Nanobody mutations against an ABM domain-containing protein

The target is a bacterial ABM domain-containing protein: MRRARQFLSLAAPPVYSRFMTAPVLEIAMLNVRPGQTAEFEAAFAQAGRLIASIPGYRRHELQRCLEDAHKYVLLVWWDTLEAHTVGFRGSAEYGQWRALLHHFYDPFPVVEHFVPVTLPNS

The starting nanobody, numbered sequentially along its chain, is: QVQLAESGGGLVQPGGSLRLSCSASGGSFDFDKMGWYRQAPGKQRELVASIISYLIVYTNYADSVKGRFTISRDNVEKRVYLEMNNLKPEDTAVYYCNAANEDGRYWGQGTQVTVSS

Predicted complex (target, then binder):
Amino acid sequence: MRRARQFLSLAAPPVYSRFMTAPVLEIAMLNVRPGQTAEFEAAFAQAGRLIASIPGYRRHELQRCLEDAHKYVLLVWWDTLEAHTVGFRGSAEYGQWRALLHHFYDPFPVVEHFVPVTLPNS
Amino acid sequence: QVQLAESGGGLVQPGGSLRLSCSASGGSFDFDKMGWYRQAPGKQRELVASIISYLIVYTNYADSVKGRFTISRDNVEKRVYLEMNNLKPEDTAVYYCNAANEDGRYWGQGTQVTVSS
Repeated sequence: MRRARQFLSLAAPPVYSRFMTAPVLEIAMLNVRPGQTAEFEAAFAQAGRLIASIPGYRRHELQRCLEDAHKYVLLVWWDTLEAHTVGFRGSAEYGQWRALLHHFYDPFPVVEHFVPVTLPNS
Repeated sequence: QVQLAESGGGLVQPGGSLRLSCSASGGSFDFDKMGWYRQAPGKQRELVASIISYLIVYTNYADSVKGRFTISRDNVEKRVYLEMNNLKPEDTAVYYCNAANEDGRYWGQGTQVTVSS
């Protein structure tokens, strides 16, 4: 009788691989005010730890546009959409992120999210 | 595929020290964020320490371990470490290494740390 409970010990692995969903990619095109790119990059270096501390964060990149030296793309990979839209956006860290960065943008960026597409014949 | 493996756990008296090591194999060591989590019996898994290595290196610690634990990373040896000093009975748990990149989140199998007199 007692053994029936023991075999169910589904000592479930960490919350882990059974939820191997595709990452969610956040993308924002950032238009930094002329003459402020060096200050922006320094501020971004400080701000990076804020977003990286959020549960569900995986990785981020900031890349400069070759055609427009004041334009950047921000790429952030999240475990889920909600890790960004609820978790980060609802955090104290997001308040600090805004204070460090949002004044650099003109116009303010549109933020969009993407998931991988599986293509035929791949 | 990346595989993480922890080592360095064991039994130690209160006030003692341990150094946990996590090795990565089977893929590139391309992780912006790596960390240590722990889970005590009957409790939820909690973050202990994380190290973020994008542009600037940041470390982050749970309040309960600040000043006692230190996380570090060796990209040549593909390892992350947790130095644990002044250990307390409440530090008793299974400790898990964690890393994430754009492809996924990876966990080790865990190593037991027991702090008891």

All structures and binding effects here are computed rather than measured, so they may be mistaken.

What happens when the binder changes D to V at position 32 in CDR1 and D to G at position 103 in CDR3? Predicted affinity falls. Two negative charges are removed, but neither the start nor this variant can be placed reliably on the target, so contacts offer no explanation. The start remains the running best.

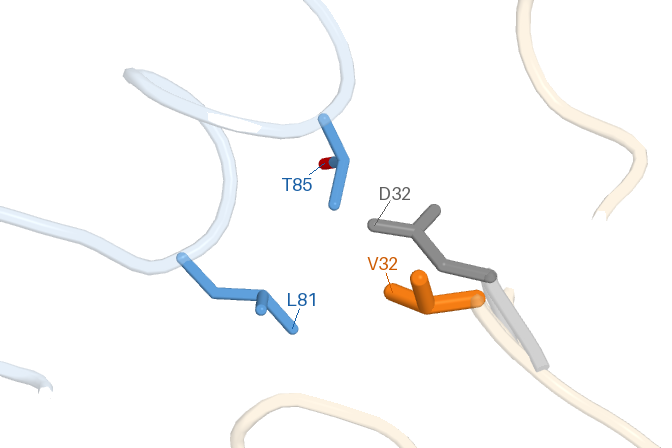
D to V at binder position 32 near target L81 and T85, with the old binder laid onto the new pose, the old side chain gray, the new one orange and target residues blue. Throughout, dashed lines are the polar contacts of just the one model drawn; a bond that most other predictions lack is treated as absent in the text.

How does the start respond to D to L at position 30 in CDR1 with Y to H at position 54 in CDR2? The pair is computed to be unfavorable and is dropped. An acid becomes hydrophobic and an aromatic ring shrinks, with the binding position still uncertain.

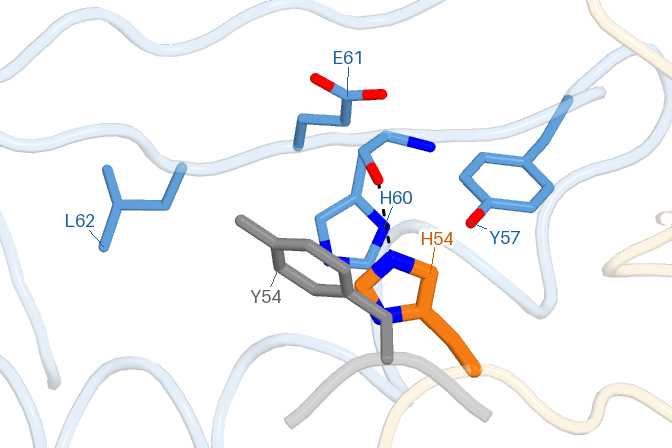
Y to H at binder position 54, with target Y57, H60, E61 and L62.

What about Y to I at position 58 in CDR2 and G to A at position 104 in CDR3? Predicted affinity falls, and the start stays. A branched hydrocarbon replaces a ring and a flexible glycine gains a methyl group, but there is no trustworthy interface in which to judge either.

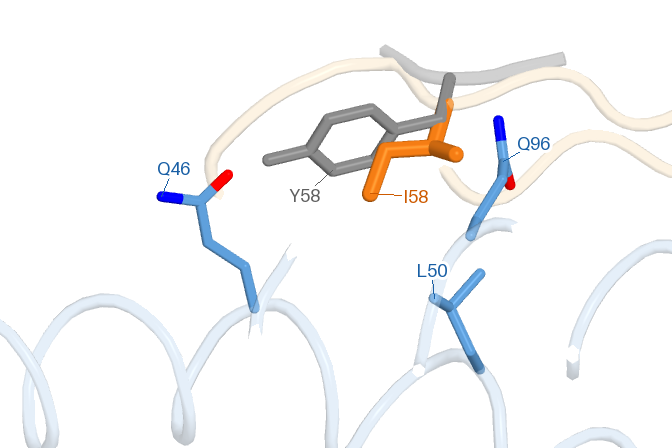
Y to I at binder position 58, with the old binder laid onto the new pose near target Q46, L50 and Q96.

How does Y to Q at position 58 fare alone? This mutation is computed to be unfavorable and is set aside. The neutral amide yields no dependable docking arrangement, leaving the cause unclear.

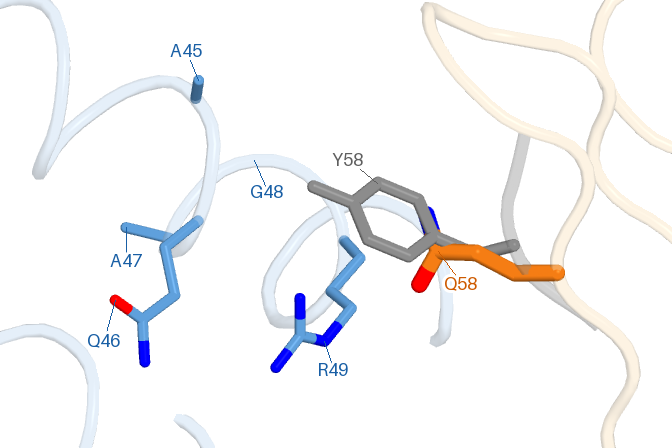
Y to Q at binder position 58, with target A45 through R49.

What follows from L to Y at position 55 and I to K at position 56, both in CDR2? Predicted affinity rises sharply, and this variant becomes the running best. The binder now has a credible pose, with its Y55 against A45 in a target helix, while its K56 makes no consistent contact. A broad ring can cover a small alanine, and lysine tolerates solvent better than isoleucine. Either could help, and this variant does not separate them.

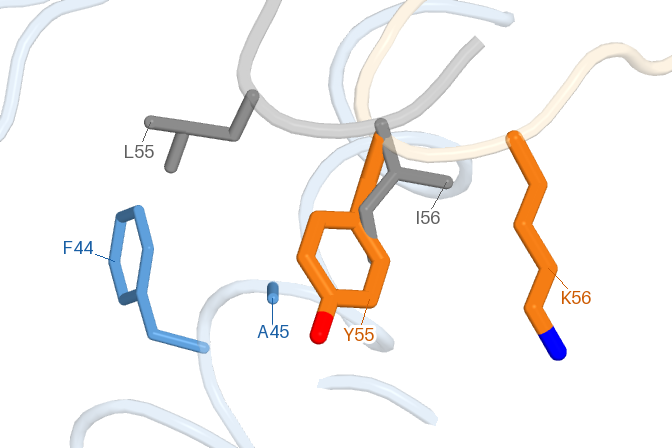
L to Y at binder position 55 and I to K at 56, with target F44 and A45.

What is the effect of Y to F at position 55 with Y to S at position 58? The combination is computed to be strongly unfavorable, and both tyrosines stay. Binder Y55 rests on target A45 and binder Y58 on target R49, whereas the variant has no reliable placement. Losing a hydroxyl at one site, a ring at the other, or both could be responsible.

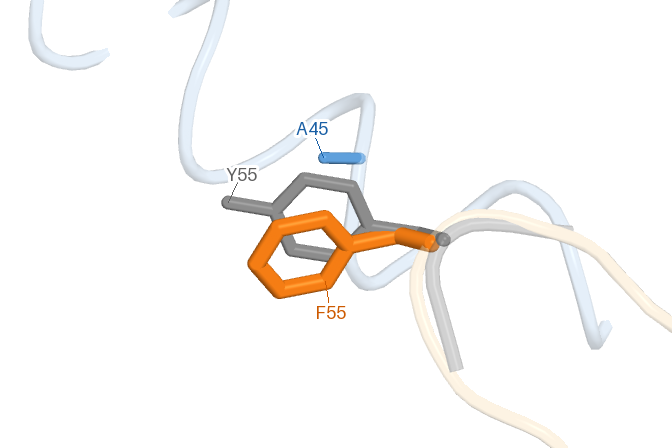
Y to F at binder position 55, laid onto the earlier pose beside target A45.

Where do D to G at position 32 and G to H at position 104 lead? Predicted affinity falls steeply, so neither is kept. In the running best, binder D32 touches and hydrogen-bonds to target Y57, while binder G104 only grazes target R58. The variant's pose is uncertain. Glycine cannot supply a side-chain hydrogen bond, and histidine may crowd CDR3.

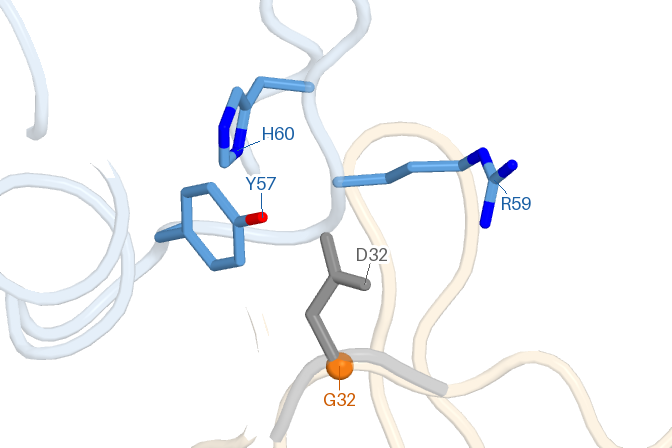
D to G at binder position 32, laid onto the earlier pose with target Y57, R59 and H60.

How do I to K at position 52 and Y to S at position 54, both in CDR2, affect the design? They are computed to be highly unfavorable and are discarded. Binder I52 lies against target R49, A52 and S53, and binder Y54 contacts target G48 and H60, hydrogen-bonding to the histidine. No clear pose survives. Lysine brings positive charge near an arginine and serine lacks tyrosine's reach, so both are plausible causes.

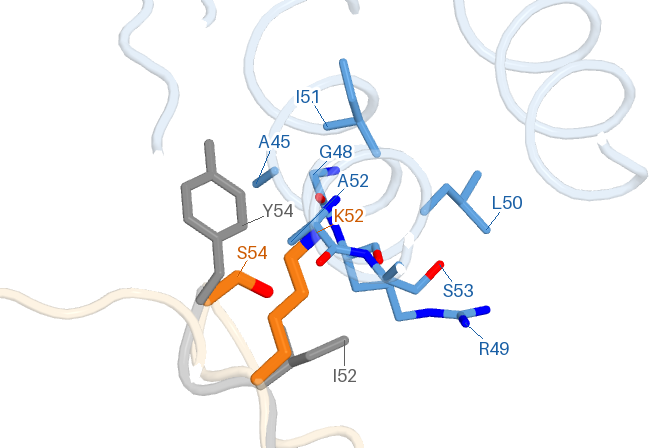
Y to S at binder position 54 and I to K at 52, laid onto the earlier pose with target A45 and G48 through S53.

What if Y to F at position 55 comes with G to P at position 104? Predicted affinity drops a long way, leaving the running best unchanged. Binder Y55's contact with target A45 and binder G104's faint one with target R58 give way to an unresolved interface. Proline restricts the backbone and may distort CDR3. Phenylalanine has now appeared in two losing pairs, but never alone, so the hydroxyl's importance is unsettled.

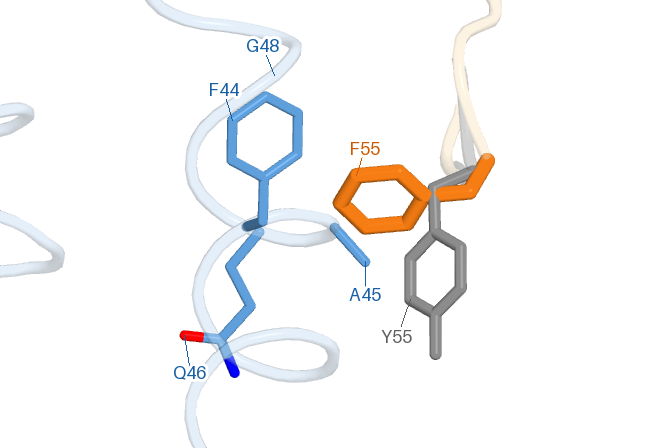
Y to F at binder position 55, laid onto the earlier pose with target F44, A45, Q46 and G48.

What comes of I to L at position 52 and R to L at position 105 in CDR3? The result is computed to be very unfavorable, and the variant, which docks ambiguously, is rejected. Binder R105 hydrogen-bonds to the backbone of target Y57 and forms a salt bridge with target D79, and leucine can do neither. At binder position 52, leucine preserves isoleucine's size but branches differently, which may also alter the fit against target R49, A52 and S53.

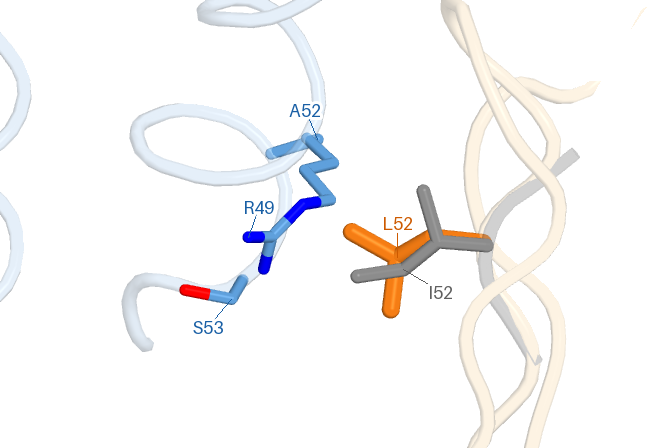
I to L at binder position 52, laid onto the earlier pose with target R49, A52 and S53.

And K to T at position 33 in CDR1 with G to W at position 104? Predicted affinity falls heavily, the pose becomes doubtful, and neither mutation is retained. Binder K33 hydrogen-bonds to the backbone of target A52 and S53. Carbonyls at the end of a helix suit a lysine's positive tip, and threonine is probably too short to reach them. Tryptophan also adds considerable bulk where glycine just brushes target R58.

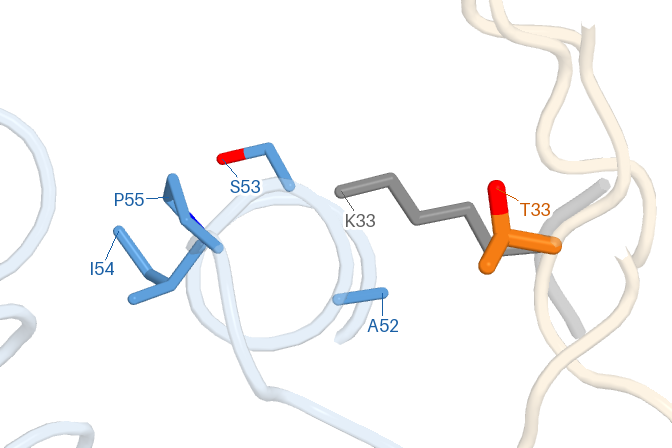
K to T at binder position 33, laid onto the earlier pose with target A52, S53, I54 and P55.

What does I to Y at position 52 do by itself? It is computed to be strongly unfavorable, so isoleucine stays. The contacts with target R49, A52 and S53 are replaced by no dependable arrangement. This single mutation shows that the position is sensitive. The lysine and leucine variants are consistent with a need for isoleucine's compact, branched shape.

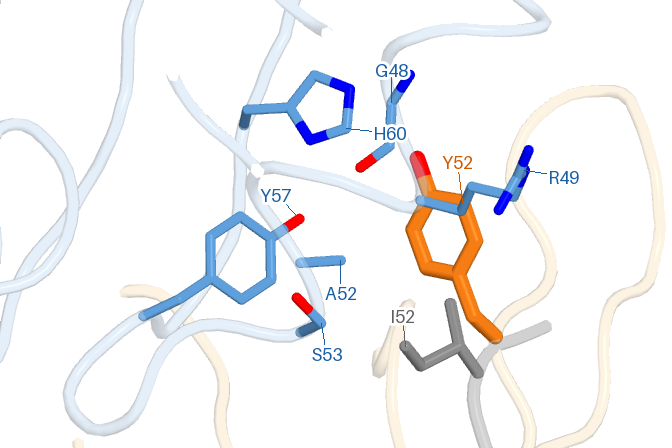
I to Y at binder position 52, with target G48, R49, A52, S53, Y57 and H60.

How does N to D at position 101 in CDR3 turn out? Predicted affinity rises, and D101 joins the running best. Both the old and new side chains only skim target R58 and R59, so direct contacts do not explain the gain. A negative charge near these arginines may help through longer-range attraction, with almost no change in shape.

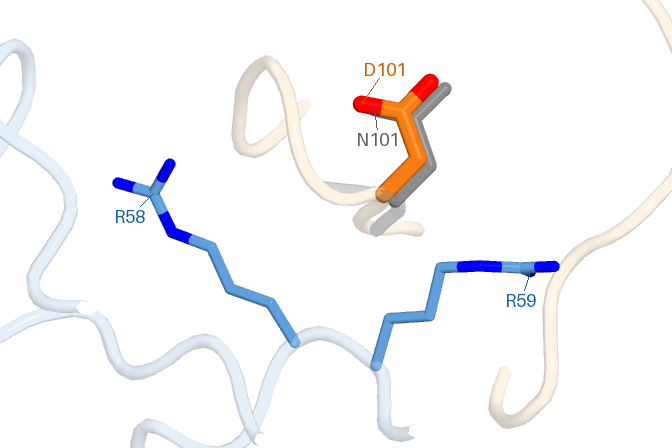
N to D at binder position 101, with target R58 and R59.

What is the result of Y to S at position 55? Predicted affinity falls sharply, and tyrosine is kept. Its contact with target A45 disappears along with any reliable pose. Serine still carries a hydroxyl, so that group alone is insufficient, and the ring's surface or reach probably matters.

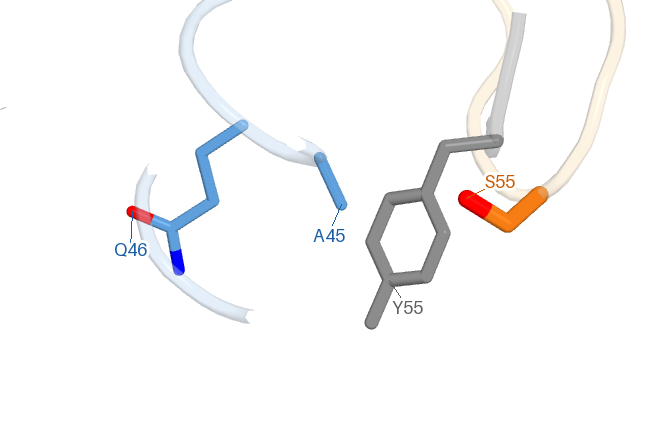
Y to S at binder position 55, laid onto the earlier pose with target A45 and Q46.

What happens with D to E at position 30 and D to N at position 101? This variant is computed to be much less favorable, has no settled placement and is dropped. Binder D30 makes a salt bridge and a backbone hydrogen bond with target R59, and the longer glutamate may disturb that geometry. The other mutation undoes the earlier gain near target R58 and R59, so the loss cannot be assigned to glutamate alone.

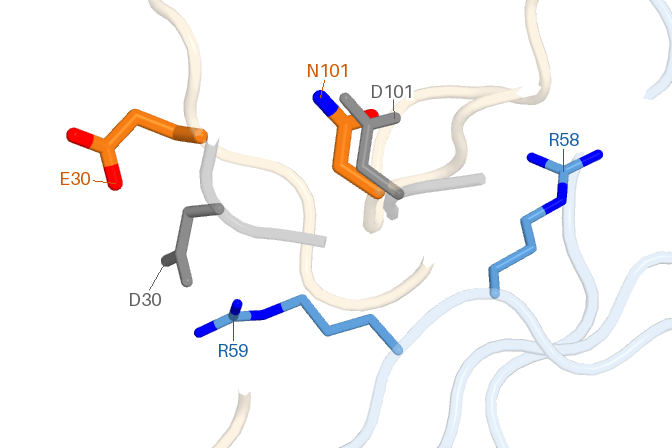
D to N at binder position 101 and D to E at 30, with target R58 and R59.

How do D to N at position 32 and Y to D at position 58 compare with the running best? Together they are computed to be favorable, and both are carried forward. Binder N32 keeps aspartate's contact and hydrogen bond with target Y57 but loses a hydrogen bond to the backbone of target H60. Binder D58 touches target R49, as tyrosine did, and adds a salt bridge. Elsewhere, binder E102 no longer lies snugly against target R59. The new charge pairing may outweigh these losses, though neither mutation is tested alone.

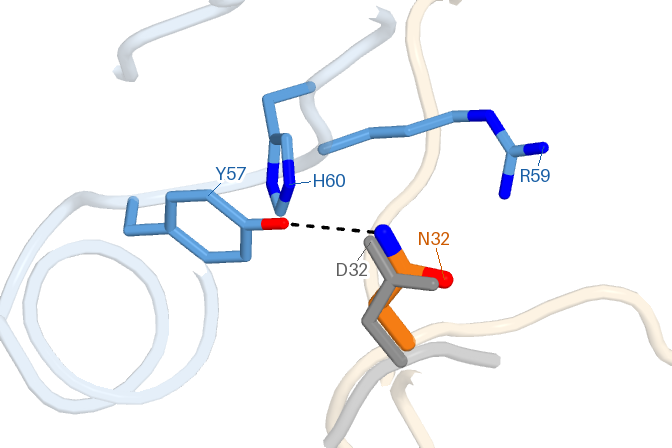
D to N at binder position 32, with target Y57, R59 and H60.

What about A to E at position 100 and E to I at position 102, both in CDR3? Predicted affinity falls substantially, and the running best stands. Binder A100 sits against target R58, while binder E102 forms a salt bridge with target R59 and touches target W77. The variant cannot be placed with confidence. Isoleucine cannot make that bridge, and glutamate may be too large for alanine's spot despite the arginine beside it.

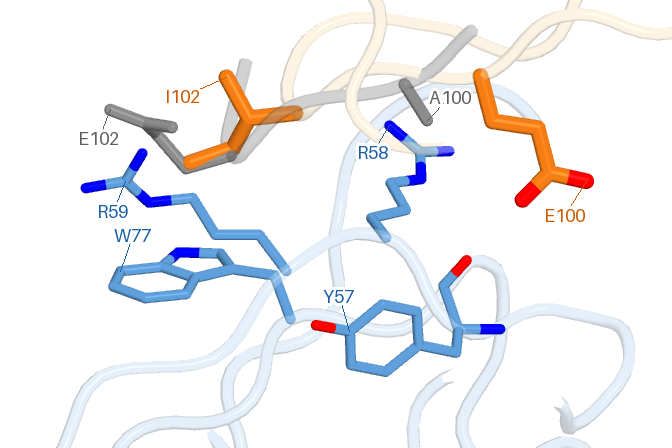
E to I at binder position 102 and A to E at 100, with target Y57, R58, R59 and W77.

What follows from D to R at position 58 and R to Y at position 105? The pair is computed to be deeply unfavorable, gives no credible pose and is not kept. Binder D58 pairs with target R49, which an arginine would be expected to repel. Tyrosine lacks the charge that lets binder R105 pair with target D79, and may also miss the backbone of target Y57. Either mismatch could contribute.

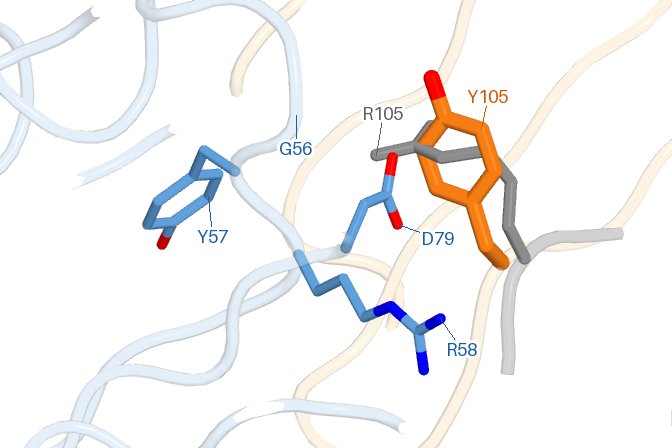
R to Y at binder position 105, laid onto the earlier pose with target G56, Y57, R58 and D79.

How does N to S at position 32 fare? Predicted affinity falls markedly, so asparagine remains. Serine still touches target Y57 but loses the hydrogen bond. The binder also shifts, and its D58 loses the salt bridge to target R49. The reach of asparagine or aspartate may hold CDR1 in a position that supports contacts elsewhere.

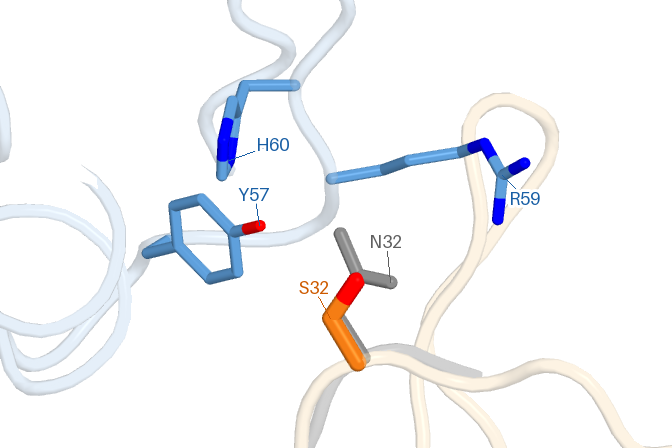
N to S at binder position 32, with target Y57, R59 and H60.

The overall best design carries N32, Y55, K56, D58 and D101. Its predicted affinity is far above the start's, and its modelled interface is moderately confident.

Its sequence is: QVQLAESGGGLVQPGGSLRLSCSASGGSFDFNKMGWYRQAPGKQRELVASIISYYKVDTNYADSVKGRFTISRDNVEKRVYLEMNNLKPEDTAVYYCNAADEDGRYWGQGTQVTVSS

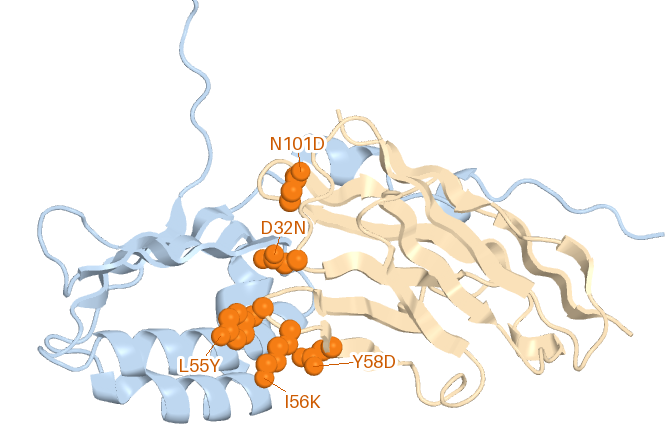
The final complex, with the target pale blue, the binder pale orange and side chains that differ from the start as orange spheres.

Against this target's helix, the predictions favor a closely fitted CDR2: compact binder I52 against target A52 and S53, binder Y54 across target A45 and G48 with a hydrogen bond to H60, and binder Y55 over target A45. Around these, they favor complementary charges. Binder D58 pairs with target R49, binder D30 and E102 with target R59, and binder R105 with target D79, while binder D101 adds negative charge near the target's arginines. Binder N32 hydrogen-bonds to target Y57, binder K33 reaches the backbone of target A52 and S53, and small binder A100 fits against target R58.

The clearest things to avoid, each computed to be very unfavorable on its own, are tyrosine at binder position 52 and serine at 32 or 55. Less certainly, because the evidence comes from paired mutations, the predictions favor keeping glycine at binder position 104, keeping Y54 and K33, and leaving the salt-bridging residues unchanged in charge and length.